Biochemist: A phenylalanine sits in a strand near the end of our target, an ArsR family transcriptional regulator. We have a nanobody aimed at that site, numbered sequentially along its chain.

The target reads: MAARPQSSHERAEEPTSRPTTAELLDLLGDEYTRRVFEAVSERPRGGRAVAEAAGVSRATAYRRLNELRDAGLVTSEHQISSDGHHRKQFAASARHLSISLDDGDIEAAVSFGL

The starting nanobody reads: QVQLQESGGGLVQAGDSLRLSCAASGRTGGIKVMGWFRQAPGKEREFVAASGSILTYVDSVKGRFTISRNNAKNTVYLQMNSLKPEDTAVYYCVAGYTTDILATLKPEGYDYWGQGTQVTVSS

Predicted starting complex, target first:
Amino acid sequence: MAARPQSSHERAEEPTSRPTTAELLDLLGDEYTRRVFEAVSERPRGGRAVAEAAGVSRATAYRRLNELRDAGLVTSEHQISSDGHHRKQFAASARHLSISLDDGDIEAAVSFGL
Amino acid sequence: QVQLQESGGGLVQAGDSLRLSCAASGRTGGIKVMGWFRQAPGKEREFVAASGSILTYVDSVKGRFTISRNNAKNTVYLQMNSLKPEDTAVYYCVAGYTTDILATLKPEGYDYWGQGTQVTVSS
Repeated sequence: MAARPQSSHERAEEPTSRPTTAELLDLLGDEYTRRVFEAVSERPRGGRAVAEAAGVSRATAYRRLNELRDAGLVTSEHQISSDGHHRKQFAASARHLSISLDDGDIEAAVSFGL
Repeated sequence: QVQLQESGGGLVQAGDSLRLSCAASGRTGGIKVMGWFRQAPGKEREFVAASGSILTYVDSVKGRFTISRNNAKNTVYLQMNSLKPEDTAVYYCVAGYTTDILATLKPEGYDYWGQGTQVTVSS
């Protein structure tokens, strides 16, 4: 229903910030972000297909995919489909995420399929 | 200038464990990330794990390798469990200043490299 405003940072255009543990937890604490991330993690697909799989609007899907890409968890590339249209495809770059409590600190870990 | 000294390599059997250590010395102020790459004979250097703002791993070692860091000693460790012959390589300690997680997955993201320590896992 109500989309969360993306206004917690003044201006994070370029270069993009990379997440600390806290930023990663904030990002994935959002239900819509989790739905979008799960949908794109199943297989590479376009933003419309992500929106359908995640049960969110296309605007929400693209906004969350961009946030995930800025955090390094998703990649994108343009592809020309069989009908000649240019479409952006998204794929998860991260394969596993874990959270541990280590010596009083919460630490996030991410693995990548390279 | 920073110097990296690895230790802990050796010859083991498949299924065994090893722990690598790497101590940084010199002008270590400002180092944001320390980690490990590996290179098998005839292959390119491959990212293994890094400790920076978060921990990162190549997926093939997830669940078997654990990176940890002692900032007071400027030392990074790699605990390698359930070793496989495919893990055979020279392991290099790396350190750098980037905070960009994707940059830490590439050799070019690091300013300093150790001499390497050989890990050999026989079947």

How do they meet?

Structural biologist: Every structure and binding effect here is computed, not measured. The nanobody's CDR2 pairs backbone to backbone with the target strand from Ala108 to that phenylalanine, Phe112. Its CDR3 also covers Phe112 and reaches target Pro19.

Biochemist: Should I expect swapping nanobody Ile54 to Gln, Asp100 to Asn, Leu102 to Pro and Leu105 to Gly to change binding?

Structural biologist: Yes, much for the worse, by prediction. No reliable pose emerges. Ile54 in CDR2 normally nestles against target Thr20, Leu24, Ala108 and Val110, while both CDR3 leucines cover Phe112. Losing so much hydrophobic surface probably hurts, though no single swap can be blamed.

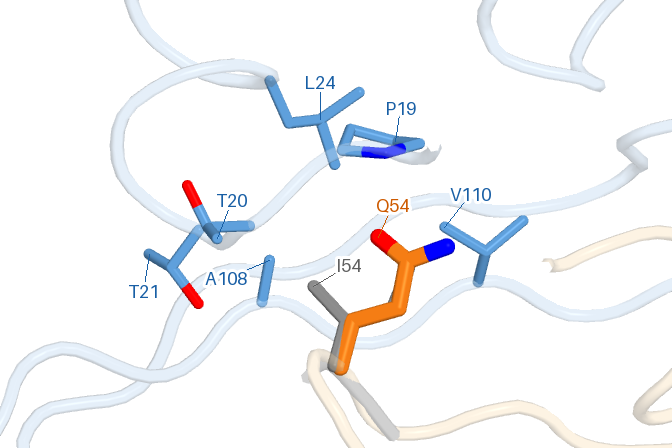
Ile54 to Gln overlaid on the earlier pose near Thr20, Leu24 and Val110, with the old side chain gray, the new orange and target residues blue. Here and below, any dashes link polar atoms that lie close in one sampled model; some don't hold up in repeat predictions, and the text doesn't count them.

Biochemist: With only Leu55 to Ile, in CDR2, does the candidate hold on as well?

Structural biologist: No, it is predicted to hold less well. The backbone hydrogen bonds to target Ala108 and Val110 survive and Glu107 is now touched, but the nanobody's Ile54 loses Ala108. Branching close to the backbone may disturb that neighbour.

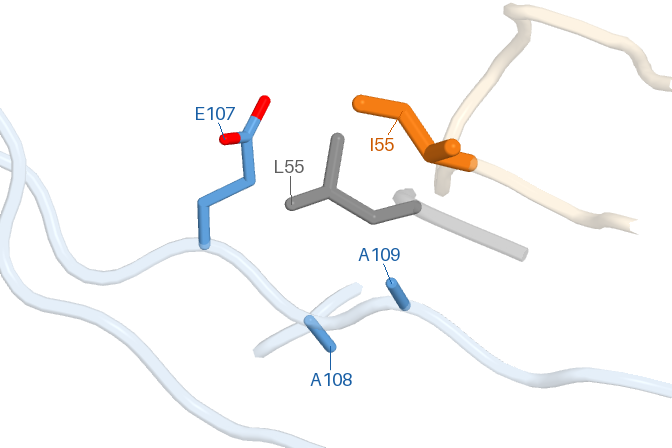
Leu55 to Ile beside target Glu107, Ala108 and Ala109.

Biochemist: Is a candidate with Ile54 to Val, Thr56 to Ile, Thr98 to Ile and Asp111 to Asn tighter or looser?

Structural biologist: Tighter, as modelled, so it becomes the current lead. Val54 keeps target Thr20 and Ala108 but gives up Leu24 and Val110. Ile56 meets Phe112 as threonine did, with a wholly nonpolar side chain that plausibly suits the ring better. The CDR3 positions, 98 and 111, make no persistent contact. The credit belongs to the set.

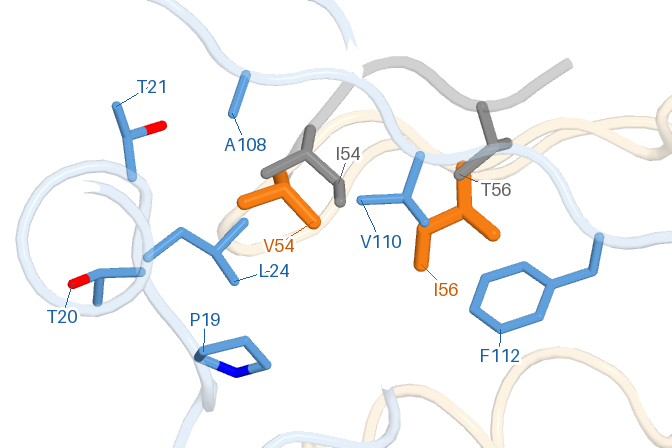
Ile54 to Val and Thr56 to Ile near target Thr20, Ala108 and Phe112.

Biochemist: Do Ile56 to Tyr, Tyr57 to Phe, Val58 to Ile and Leu105 to Arg weaken or strengthen the association?

Structural biologist: They are predicted to weaken it greatly, leaving no trustworthy pose. In the current lead, Tyr57 bonds through its backbone to target Val110 and Phe112, Val58 touches Leu114, and Ile56 and Leu105 flank Phe112. Added bulk and charge may overcrowd that nonpolar patch.

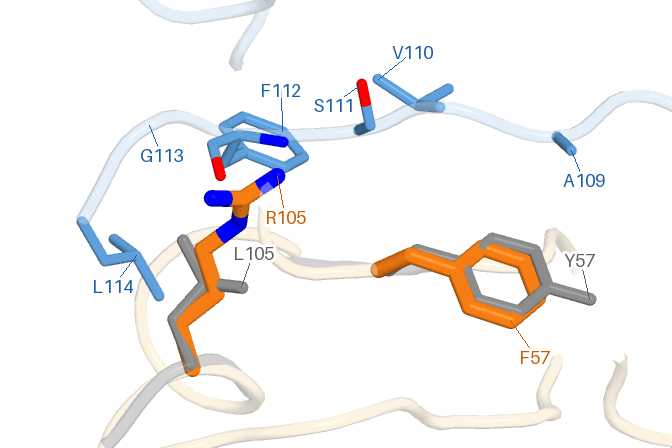
Tyr57 to Phe and Leu105 to Arg overlaid on the earlier pose, along target Ala109 to Leu114.

Biochemist: Does Gly109 to Asn, in CDR3, favour or disfavour binding?

Structural biologist: It favours predicted binding, and this candidate becomes the current lead. Neither residue touches the target consistently, so contacts don't explain the gain. Replacing a flexible glycine might steady the loop.

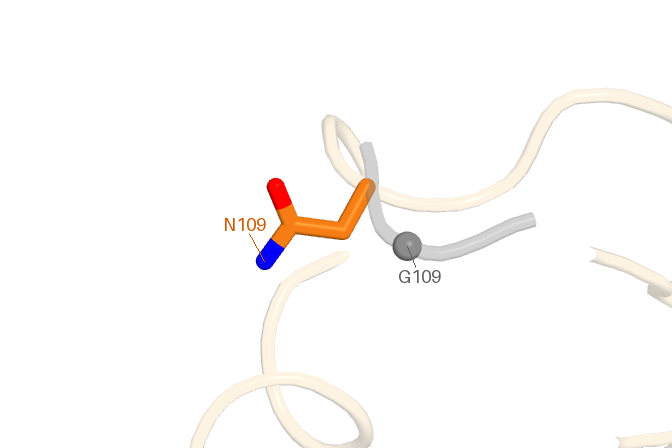
Gly109 to Asn, with no target residue close enough to draw.

Biochemist: How would you characterise returning Val54 to Ile?

Structural biologist: Neutral: computed binding is about the same, and valine stays. Isoleucine adds target Pro19 and Val110 to Thr20 and Ala108, so more contact need not bring a benefit. This also suggests that valine did not drive the earlier gain.

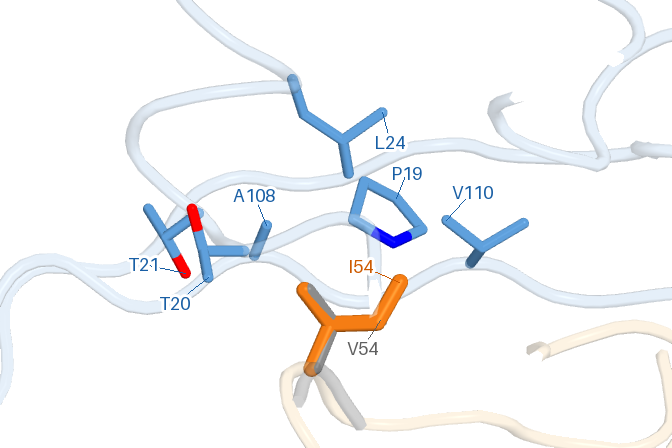
Val54 to Ile among target Pro19, Thr20, Ala108 and Val110.

Biochemist: Would Ile56 to Met, Asp59 to Glu, Ile98 to Trp and Asp100 to Ser leave binding intact?

Structural biologist: No, predicted binding is far worse. Glu59 in CDR2 forms a salt bridge with target Arg95 but lacks aspartate's hydrogen bonds to His96 and Ser111. The pose shifts, and the nanobody's Tyr57 trades target Ala109 for Ser111, while its Val58 loses Leu114. The longer acid may fit poorly, though the other swaps could contribute.

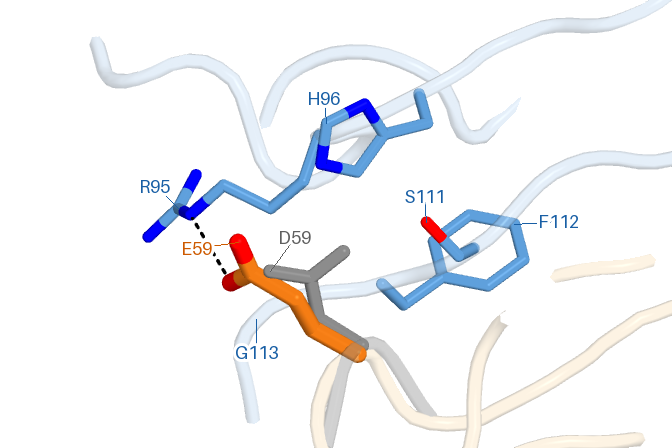
Asp59 to Glu near target Arg95, His96 and Ser111, with the old binder laid onto the new pose.

Biochemist: With Leu55 to Tyr, Val58 to Glu, Asp100 to Glu and Leu102 to Phe, does it hold on as well?

Structural biologist: No, far less well in the prediction, which finds no convincing placement. Leu55 ordinarily lies against target Glu107 and Ala109, and Leu102 against Gly72 and Phe112. Rings may crowd both spots, and Glu58 would put a charge where valine meets target Leu114.

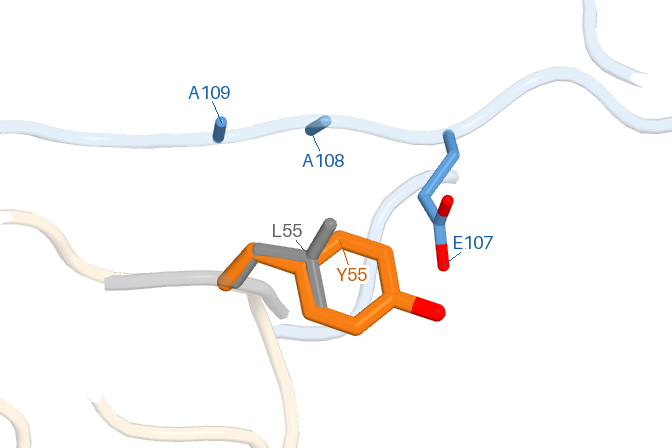
Leu55 to Tyr overlaid on the earlier pose beside target Glu107, Ala108 and Ala109.

Biochemist: Is Asp100 to Asn alone tighter or looser than the current lead?

Structural biologist: Looser, as computed. Aspartate only grazes target Arg18, and asparagine brushes Ser17 as well, but the neighbouring nanobody Thr99 loses target Thr16 and Ser17. A negative charge near the arginine may be useful even without close contact.

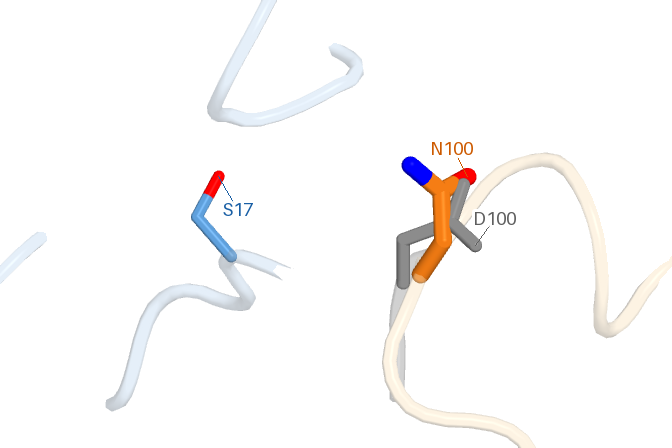
Asp100 to Asn near target Ser17, with the old binder laid onto the new pose.

Biochemist: Does Ile56 to Met by itself weaken or strengthen the association?

Structural biologist: It weakens the modelled association. Both side chains rest against target Phe112, so the contacts don't reveal why. The stiffer, branched isoleucine may suit a paired strand better.

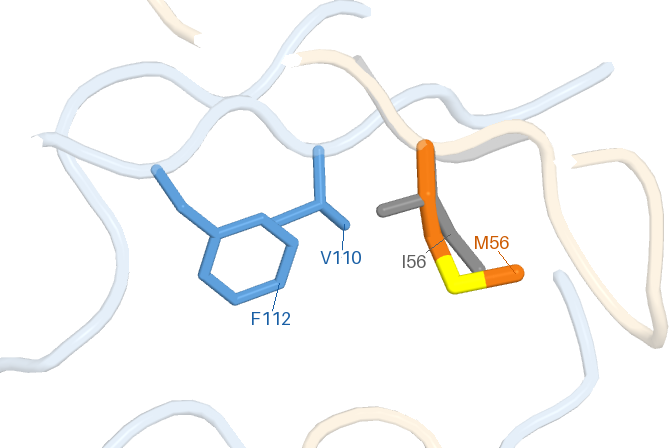
Ile56 to Met beside target Val110 and Phe112.

Biochemist: Do Val54 to Trp, Ile56 to Glu, Val58 to Gln and Ile98 to Met favour or disfavour binding?

Structural biologist: They strongly disfavour predicted binding, and the pose is left uncertain. Tryptophan may be too large for the space by target Thr20 and Ala108, while glutamate and glutamine would bring polar groups against Phe112 and Leu114.

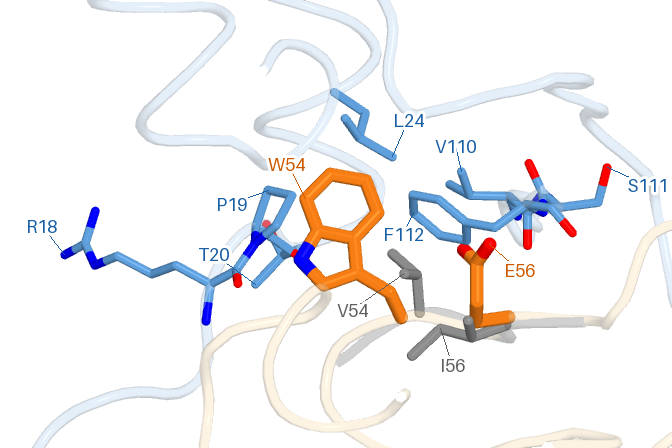
Val54 to Trp and Ile56 to Glu overlaid on the earlier pose near target Thr20, Val110 and Phe112.

Biochemist: What is the effect of Asp59 to Ala, Thr99 to Tyr, Asp100 to Tyr and Leu105 to Gln?

Structural biologist: Very unfavourable in the prediction, with no dependable arrangement. Alanine cannot make Asp59's side-chain hydrogen bonds to target His96 and Ser111, and glutamine makes a more polar partner for Phe112. The tyrosines may also crowd the target loop around Ser17 and Arg18.

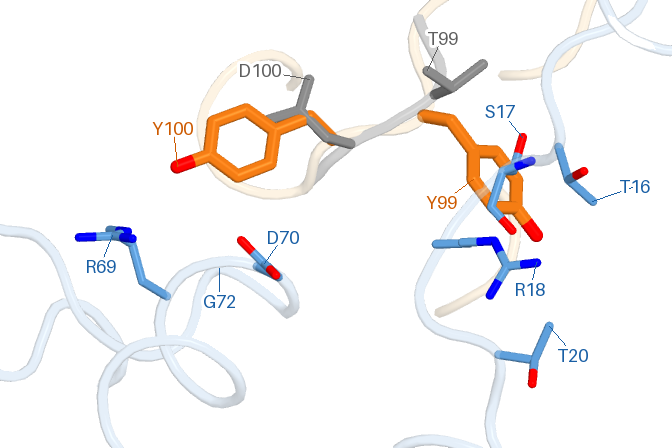
Thr99 to Tyr and Asp100 to Tyr overlaid on the earlier pose near target Thr16, Ser17 and Arg18.

Biochemist: Should I expect Thr99 to Val to change binding?

Structural biologist: No, expect it roughly intact, and threonine stays. The similarly shaped valine loses target Pro15 and Thr16 but keeps Ser17 and the backbone hydrogen bond to Arg18. The hydroxyl therefore seems dispensable.

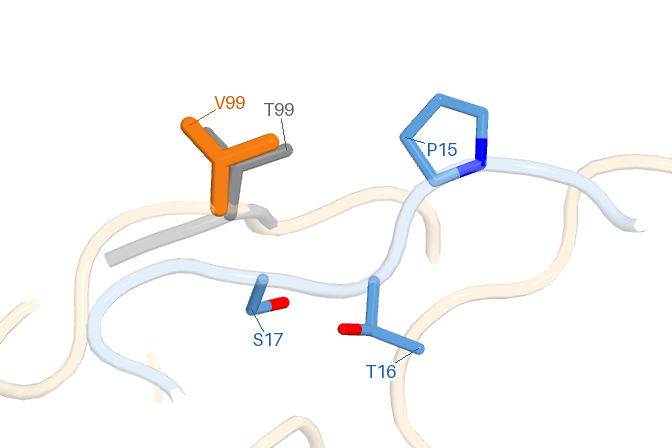
Thr99 to Val beside target Pro15, Thr16 and Ser17.

Biochemist: Does the candidate with just Leu102 to Phe hold on as well?

Structural biologist: No, its predicted hold is weaker. The ring keeps target Gly72 and reaches Thr75 and Ser93, but leaves Phe112. Those more polar partners seem a poor exchange for the aromatic one.

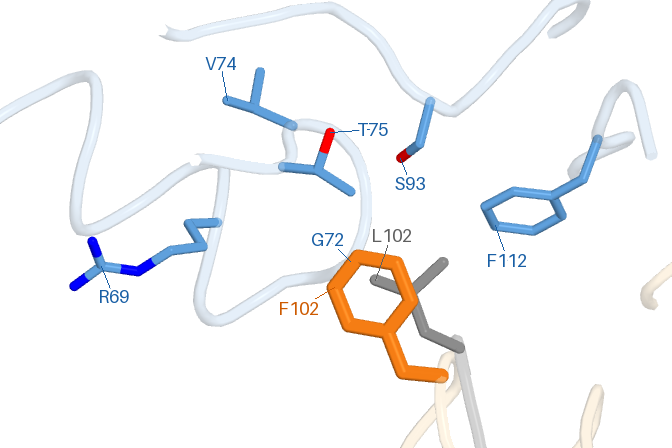
Leu102 to Phe among target Gly72, Thr75, Ser93 and Phe112.

Biochemist: Tighter or looser with Val54 to Ile, Tyr57 to Phe, Val58 to Ile and Leu105 to Glu?

Structural biologist: Much looser, by computation, without a credible pose. Ile54 is tolerated alone, so suspicion falls on the others, particularly the charge replacing leucine beside target Phe112.

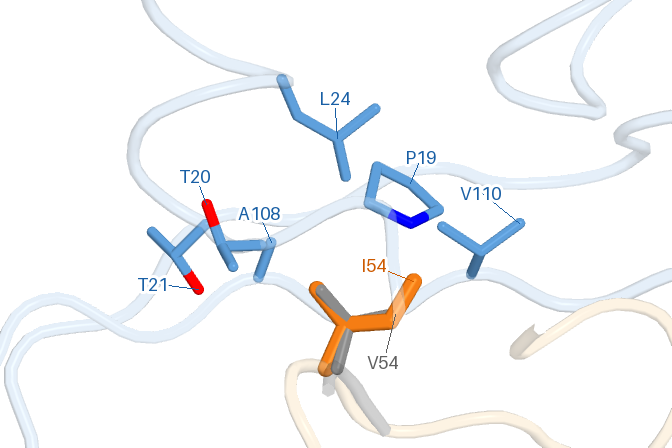
Val54 to Ile near target Thr20, Leu24 and Val110.

Biochemist: Do Lys32 to Asn, Gly96 to Ser, Tyr97 to Arg and Asp100 to Asn weaken or strengthen the association?

Structural biologist: They weaken it, as predicted. Position 32 in CDR1 only skims the target around Pro15 either way, and nanobody positions 96 and 97 make no lasting contact. Thr99 again loses target Ser17. Asn100 is unfavourable alone and could account for the drop.

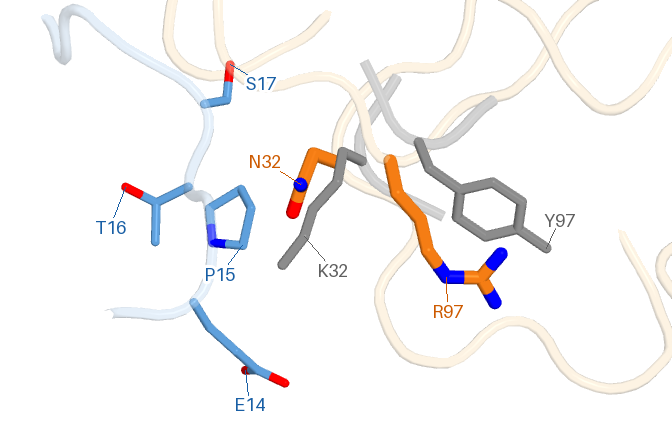
Lys32 to Asn and Tyr97 to Arg near target Glu14 through Ser17.

Biochemist: Do Leu55 to Phe, Ile56 to Arg, Tyr57 to Phe and Asp100 to Ser favour or disfavour binding?

Structural biologist: They heavily disfavour modelled binding, and no pose can be trusted. The CDR2 swaps rework the segment paired with the target strand, putting arginine by Phe112. Phe57 always comes with other swaps, so its own effect is unknown.

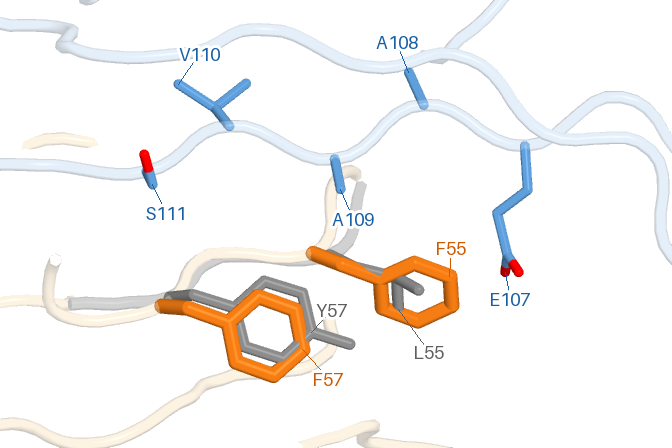
Leu55 to Phe and Tyr57 to Phe overlaid on the earlier pose along target Glu107 to Ser111.

Biochemist: Which design comes out best overall?

Structural biologist: The one carrying Ile54 to Val, Thr56 to Ile, Thr98 to Ile, Gly109 to Asn and Asp111 to Asn. It is predicted to bind better than the start, with moderate confidence in its interface.

Its sequence is: QVQLQESGGGLVQAGDSLRLSCAASGRTGGIKVMGWFRQAPGKEREFVAASGSVLIYVDSVKGRFTISRNNAKNTVYLQMNSLKPEDTAVYYCVAGYITDILATLKPENYNYWGQGTQVTVSS

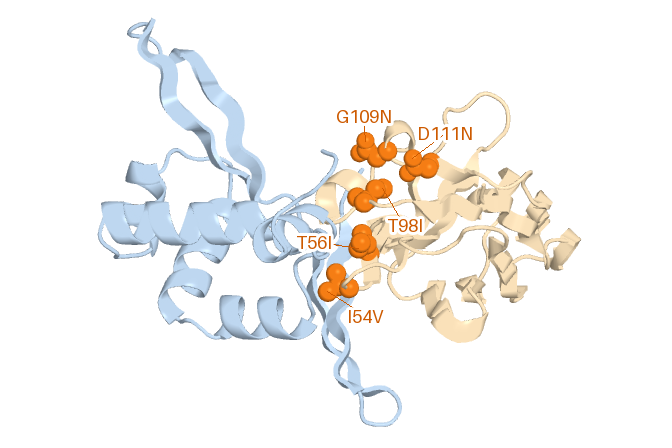
The whole final complex, with the target pale blue, the binder pale orange and side chains differing from the start as orange spheres.

Biochemist: So what does this target want from a binder?

Structural biologist: The predictions favour a CDR2 that pairs with target Ala108, Val110 and Phe112 through the backbones of Leu55, Tyr57 and Asp59. They favour aliphatic side chains around Phe112, supplied by nanobody Ile56, Ile101, Leu102 and Leu105, with Val58 against target Leu114. Position 54 takes valine or isoleucine, and 99 threonine or valine. Aspartate is the favoured choice at 59, bonding to target His96 and Ser111, and at 100, near Arg18. Away from the interface, asparagine beats glycine at nanobody position 109.

They disfavour Ile55, Met56, Asn100 and Phe102 individually. On the weaker evidence of combined swaps, they also argue against bulky, polar or charged replacements facing the target's hydrophobic strand.